The target is 50S ribosomal protein L30e from Nitrososphaerota.

Target sequence: MKVLEKVIRDAVAADKYKSGVKEVLQSVKGTKLIIVSKSIDSADRAKLEEQAKAANVAVYEYHGTSVQLGKLCNKPFRITAIAIKSGTAAEIEAIMAEKEAAAAK

Starting minibinder sequence: GSNILSIIVRAKDLDDPTSKSYKRVFKAMADKRYAEVYWAFRDKNGNVLGYGAQDLKKDKNGNMKADDIDDIIDKIRKKAKTVGAKTVRVILVD

Co-folded model of the target and the binder:
Amino acid sequence: MKVLEKVIRDAVAADKYKSGVKEVLQSVKGTKLIIVSKSIDSADRAKLEEQAKAANVAVYEYHGTSVQLGKLCNKPFRITAIAIKSGTAAEIEAIMAEKEAAAAK
Amino acid sequence: GSNILSIIVRAKDLDDPTSKSYKRVFKAMADKRYAEVYWAFRDKNGNVLGYGAQDLKKDKNGNMKADDIDDIIDKIRKKAKTVGAKTVRVILVD
Repeated sequence: MKVLEKVIRDAVAADKYKSGVKEVLQSVKGTKLIIVSKSIDSADRAKLEEQAKAANVAVYEYHGTSVQLGKLCNKPFRITAIAIKSGTAAEIEAIMAEKEAAAAK
Repeated sequence: GSNILSIIVRAKDLDDPTSKSYKRVFKAMADKRYAEVYWAFRDKNGNVLGYGAQDLKKDKNGNMKADDIDDIIDKIRKKAKTVGAKTVRVILVD
């Protein structure tokens, strides 16, 4: 997805992110979008979803593994969860709209 | 492509094709730069009620039939009514 990749790359380049399950859980407030890899442990996923819902933060499940998500973020290590701290509301909503439209099909 | 245009309108304004909001959304969808449209429905408190997406399916010259644009706006309008949306953010993407 073009918009997702742009938002991730911009946030990483500007150091406007937190990566890691614990780091994301500690910084949900002020987060624009939480991205989780498909390989995330179900208990961690449930904690993230619960806290994100309480803070009205969208959670996006990236289709790839934590290795692939790390590569998307231009990192040589795996990333299981990342909190994106930048991006416009329009960008975030386009990301979520495309995901939901794809899921409905 | 990372060109994004965002338009926020009252859901009610999509009932009237002569409203400024309807015309603005129509013009944005007709603009040759954009290939996809997304939308987000919100209630009066700003809570997200739902999302949607549509490929604009423009021809080689970037053109799209006016009736097809009106059909997409009508779909958005109907979905907005179904979920009880107060506002709709319409997002055009190249």

Every structure and every shift in binding described here is a computed prediction, not a measurement.

Does the binder change Y51->F strengthen, weaken or preserve binding? It weakens it, by this prediction. The change removes a hydroxyl from an aromatic ring on strand 3. Neither version can be placed reliably on the target, so no contacts explain the result, and the starting sequence remains the working design.

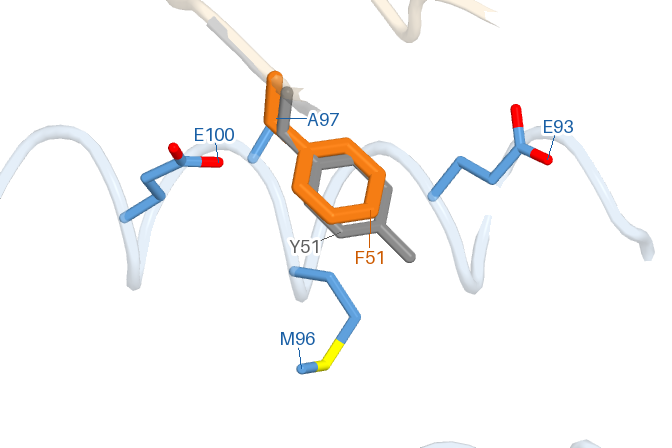
Y51->F with target E93, M96, A97 and E100, showing the old side chain in gray, the new one in orange and target residues in blue. Throughout, dashed lines are the polar contacts of just the one model drawn; the description keeps to bonds found in a majority of the models.

How does A40->V affect the favourability of binding? It is predicted to go down. Valine adds branched bulk to the binder's strand 2, but with no trustworthy placement before or after, the cause is unclear. A40 stays.

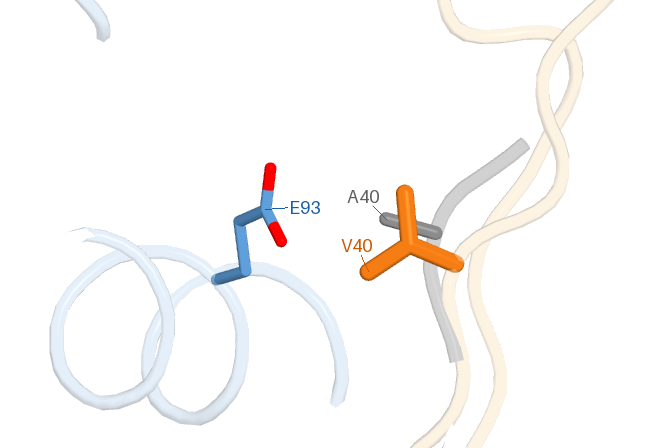
A40->V with target E93.

Is R89->P a gain or a loss for binding? A loss, as modelled. Proline removes a positive charge from the binder's strand 4 and generally suits strands poorly. Either could matter, though there is still no dependable interface to inspect. The change is dropped.

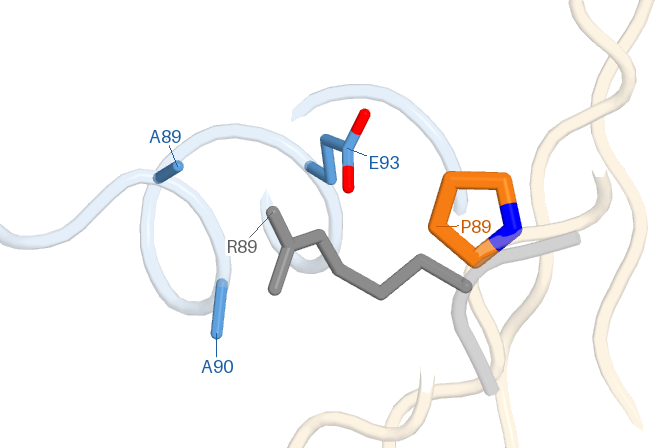
R89->P with target A89, A90 and E93.

Would I4->A + Y51->F help or hurt the interaction? The pair is expected to hurt. It shortens a hydrophobic side chain on the binder's strand 1 and again removes the hydroxyl on strand 3. How the binder sits remains uncertain, so contacts offer no explanation, and neither change is kept.

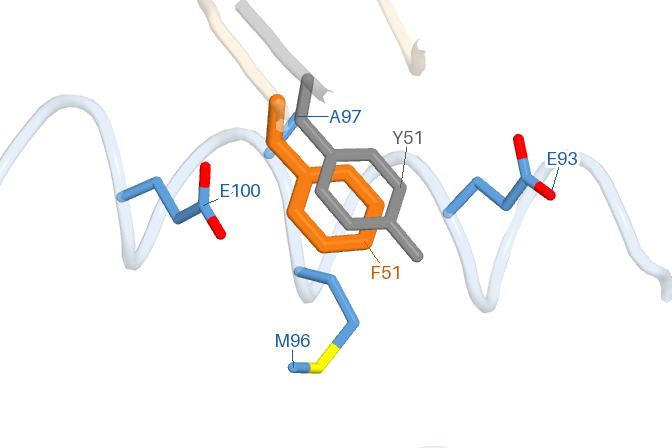
Y51->F with target E93, M96, A97 and E100.

Is R10->T + R42->L better, worse or the same as the working design? Better, according to the prediction. With these two arginines replaced, the binder takes up a credible position on the target. T10, on strand 1, makes no consistent contact, and L42, on strand 2, only grazes target E93. Such sparse contacts do not explain the gain, and neither change can be credited alone. Both enter the working design.

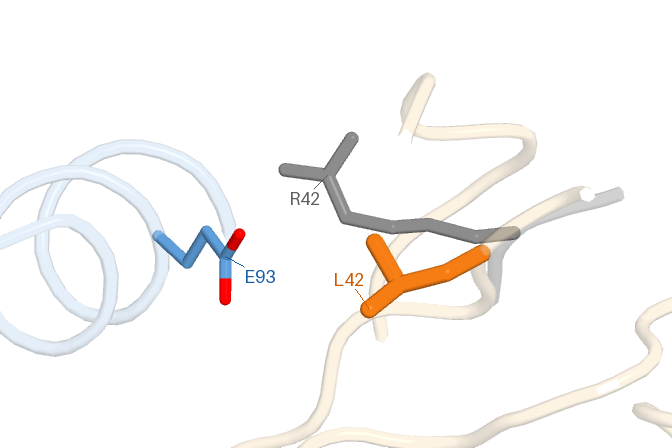
R42->L with target E93.

Does L42->K strengthen binding, weaken it or leave it intact? It strengthens it, by the computed estimate. Where leucine hardly reached target E93, lysine forms a salt bridge with it. Binder R89 stops packing against that glutamate, but pairing a flexible, positive side chain with an exposed acid seems to be worth more. K42 is carried forward.

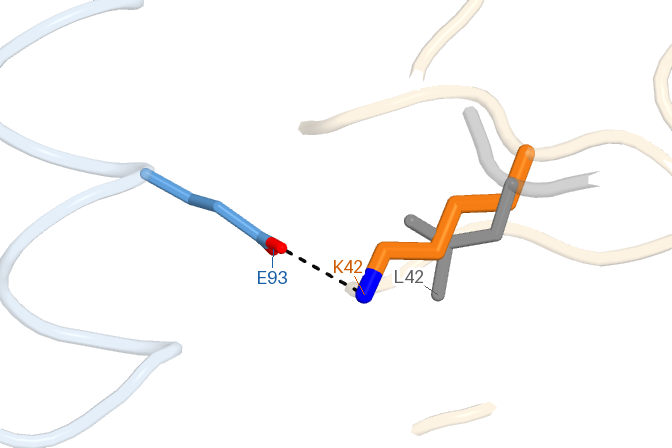
L42->K with target E93.

What happens to the favourability of binding with Y38->A + I91->V? It falls in the prediction. Binder Y38, on strand 2, lies against target A94, A97 and E98, whereas alanine only brushes A94 and A97. Binder I91, on strand 4, covers target A90, E93 and A94, whereas valine keeps just A94.

Elsewhere, binder I4 shifts from target V3 to A90, and binder A53 settles against target A97. The target's small alanines probably need large partners to fill the space over them, though the cost cannot be divided between the two changes. Both are discarded.

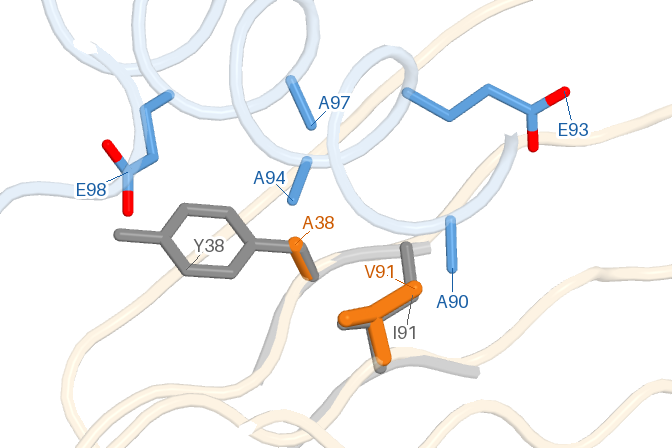
Y38->A + I91->V with target A90, E93, A94, A97 and E98.

Does Y51->K come out as a gain or a loss? A large predicted loss. The binder's tyrosine rests across target E93, M96, A97 and E100, and with lysine in its place the binder no longer has a reliable position at all. A positive charge might look attractive beside those glutamates, but the broad ring lying on the helix appears to matter much more. Y51 stays.

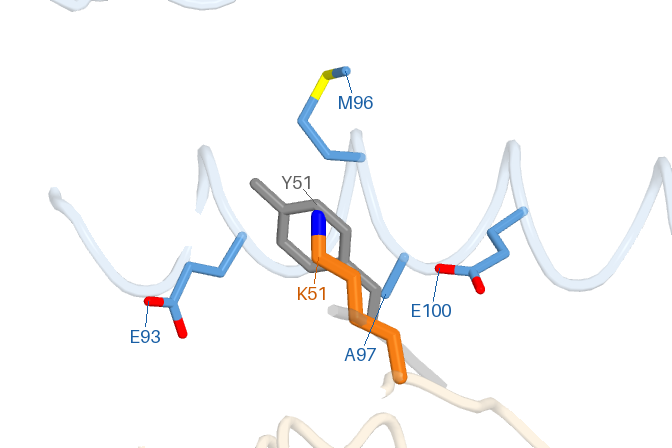
Y51->K with target E93, M96, A97 and E100.

Would Y51->F + R89->E help or hurt? Hurt, and badly, in the model. In the working design, Y51 lies on the target helix while R89 packs against target A90 and forms a salt bridge with E93. The variant cannot be placed with any confidence. Putting a negative charge next to E93 is a plausible cause, but this round does not separate that from the missing hydroxyl. Neither change is adopted.

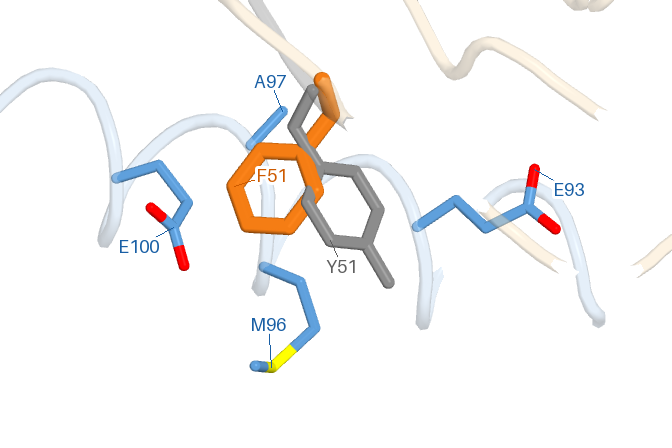
Y51->F with target E93, M96, A97 and E100, the variant overlaid on the earlier design's pose.

Is R89->N better than the working design, worse or the same? Its predicted binding is worse. Asparagine still makes a hydrogen bond to target E93, but gives up both the salt bridge and the packing against target A90. This suggests that polarity alone is not enough here, and that arginine is useful for its reach and charge. R89 is retained.

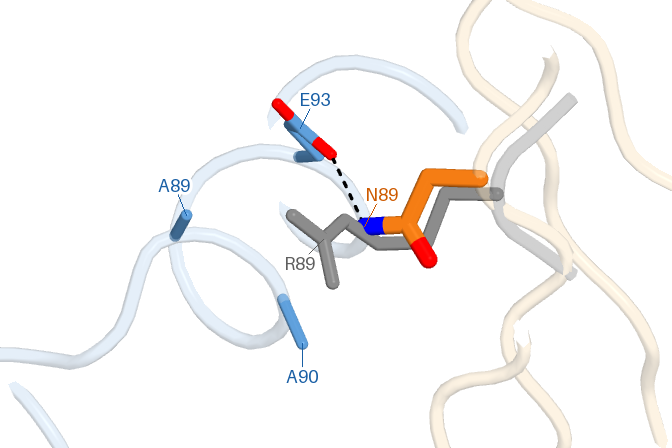
R89->N with target A89, A90 and E93.

Will W39->A strengthen, weaken or preserve binding? Strengthen it, by this prediction. Tryptophan and alanine at this strand 2 position both make only glancing contact with target A97, so the contacts do not account for the improvement. The bulky ring may affect how the binder's own sheet settles, but that is a guess. A39 joins the working design.

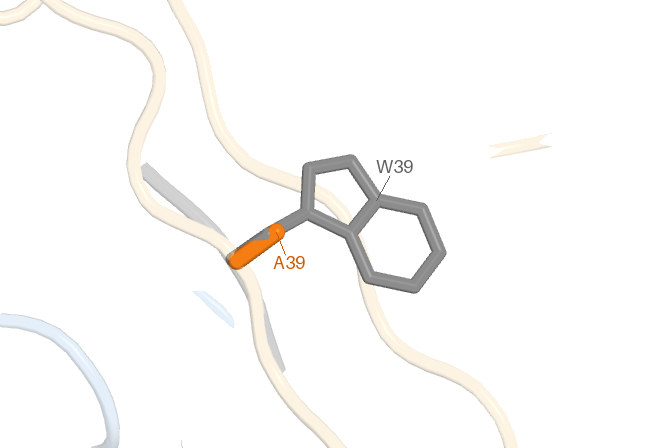
W39->A, with no target residue near enough to be drawn.

How does Y51->F affect the favourability of binding in the current working design? It is essentially unaffected, as computed. Phenylalanine covers the same target residues, E93, M96, A97 and E100, and also shows a backbone hydrogen bond to E100. The ring, then, seems to do most of the work.

The same change cost something in the starting sequence, which had no settled interface, so its effect depends on context. Its neutrality here also points toward R89->E as the trouble in the earlier pair, although the binder has since changed at position 39. With nothing gained, Y51 stays.

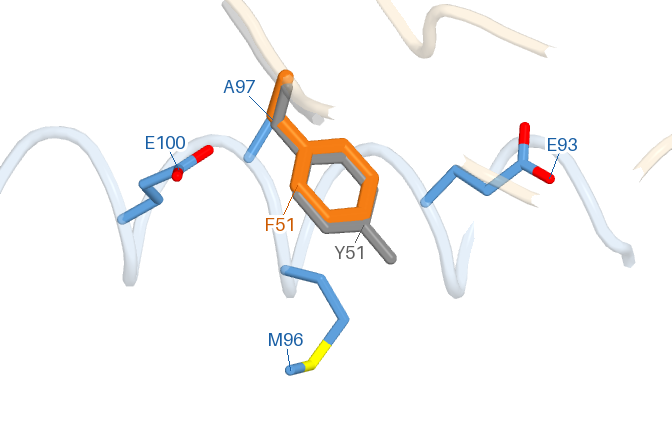
Y51->F with target E93, M96, A97 and E100.

Is S2->L a gain or a loss for binding? A gain, as modelled. Serine, in a loop at the start of the binder, only skims target K6. Leucine nestles against target K2, V3 and K6, and binder D94, at the other end of the chain, picks up a backbone hydrogen bond to target K2. Valine and the hydrocarbon stems of lysines offer a greasy surface, which likely suits leucine better than a small polar residue. L2 is carried forward.

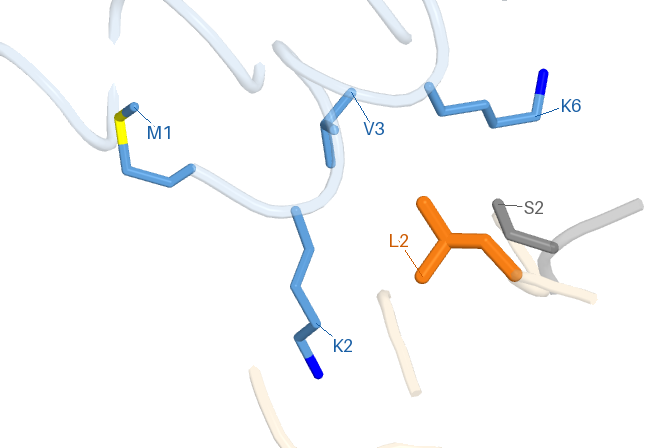
S2->L with target M1, K2, V3 and K6.

Would Y38->F help or hurt the interaction? Neither, really, in the prediction. Phenylalanine keeps the packing against target A94, A97 and E98. The tyrosine's hydrogen bond to E98 disappears, as does a backbone hydrogen bond that the working design makes between binder Y51 and target E100. Those bonds apparently add little, perhaps because water competes for exposed polar groups. The working design keeps Y38.

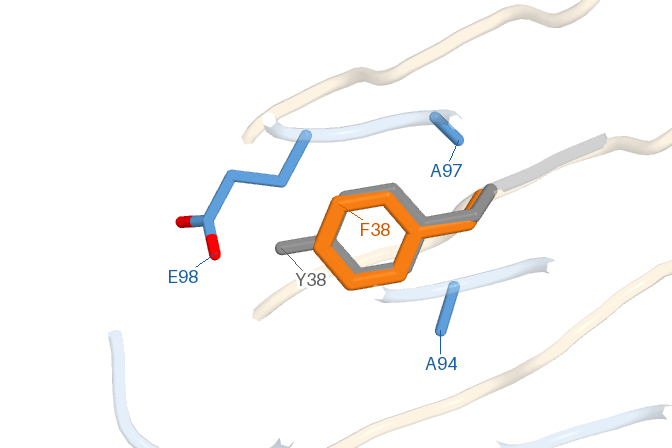
Y38->F with target A94, A97 and E98.

Compared with the working design, is A53->L better, worse or the same? Worse, by the computed estimate. Alanine, on the binder's strand 3, lightly touches target A97 and A101, while leucine presses against A101 alone. The contacts give no clear reason for the loss, though a larger side chain might keep the sheet from lying close to the helix. A53 stays.

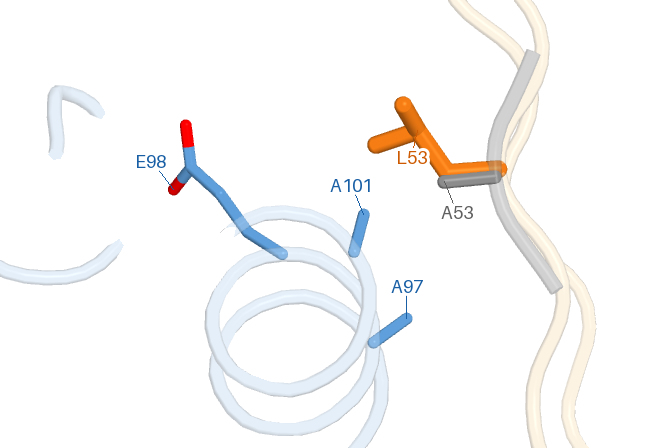
A53->L with target A97, E98 and A101.

Does R89->F strengthen, weaken or preserve binding? It is predicted to weaken it greatly. Arginine's salt bridge to target E93 and its packing against A90 give way to a faint contact with E93, and binder I91 also loses its packing against target A94. A rigid, uncharged ring cannot pair with the acid as arginine does, and it may unsettle the neighbouring part of strand 4. The change is rejected.

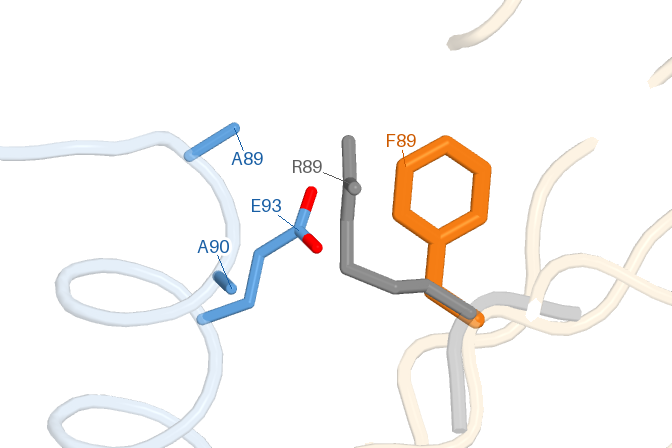
R89->F with target A89, A90 and E93.

The best design overall carries S2->L + R10->T + W39->A + R42->K, with position 42 reached by way of leucine. Its predicted binding is far better than that of the starting sequence, and its interface is modelled with confidence.

Final sequence: GLNILSIIVTAKDLDDPTSKSYKRVFKAMADKRYAEVYAAFKDKNGNVLGYGAQDLKKDKNGNMKADDIDDIIDKIRKKAKTVGAKTVRVILVD

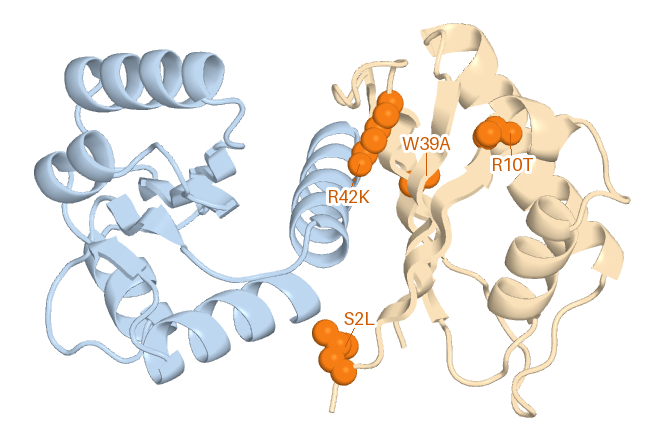
The whole final complex, with the target in pale blue, the binder in pale orange and the side chains that differ from the start as orange spheres.

The predictions favour a binder that lays its sheet along the target's C-terminal helix and meets target E93 with positive charge. Binder K42 and R89 both form salt bridges there. Lysine does better than leucine at 42, while at 89 asparagine does worse than arginine and phenylalanine far worse. Proline at 89 is also disfavoured, and glutamate is suspect, though it was tried only alongside another change.

They also favour large, mostly hydrophobic side chains over the alanine-rich face of that helix. Binder position 51 wants an aromatic ring across target E93, M96, A97 and E100, and lysine is a very poor substitute. Binder Y38 covers target A94, A97 and E98. Once the interface is established, phenylalanine serves about as well as tyrosine at either position. Binder I91 and A40 add to the packing around target E93, and shrinking 38 and 91 together is best avoided.

Near the target's N-terminus, the predictions prefer leucine to serine at binder position 2, against target K2, V3 and K6. Binder I4 and V93 also rest on target V3, and binder D94 adds its backbone hydrogen bond to target K2. Extra bulk is not welcome everywhere, however: alanine is favoured over tryptophan at binder position 39, over leucine at 53 and, in the starting sequence at least, over valine at 40.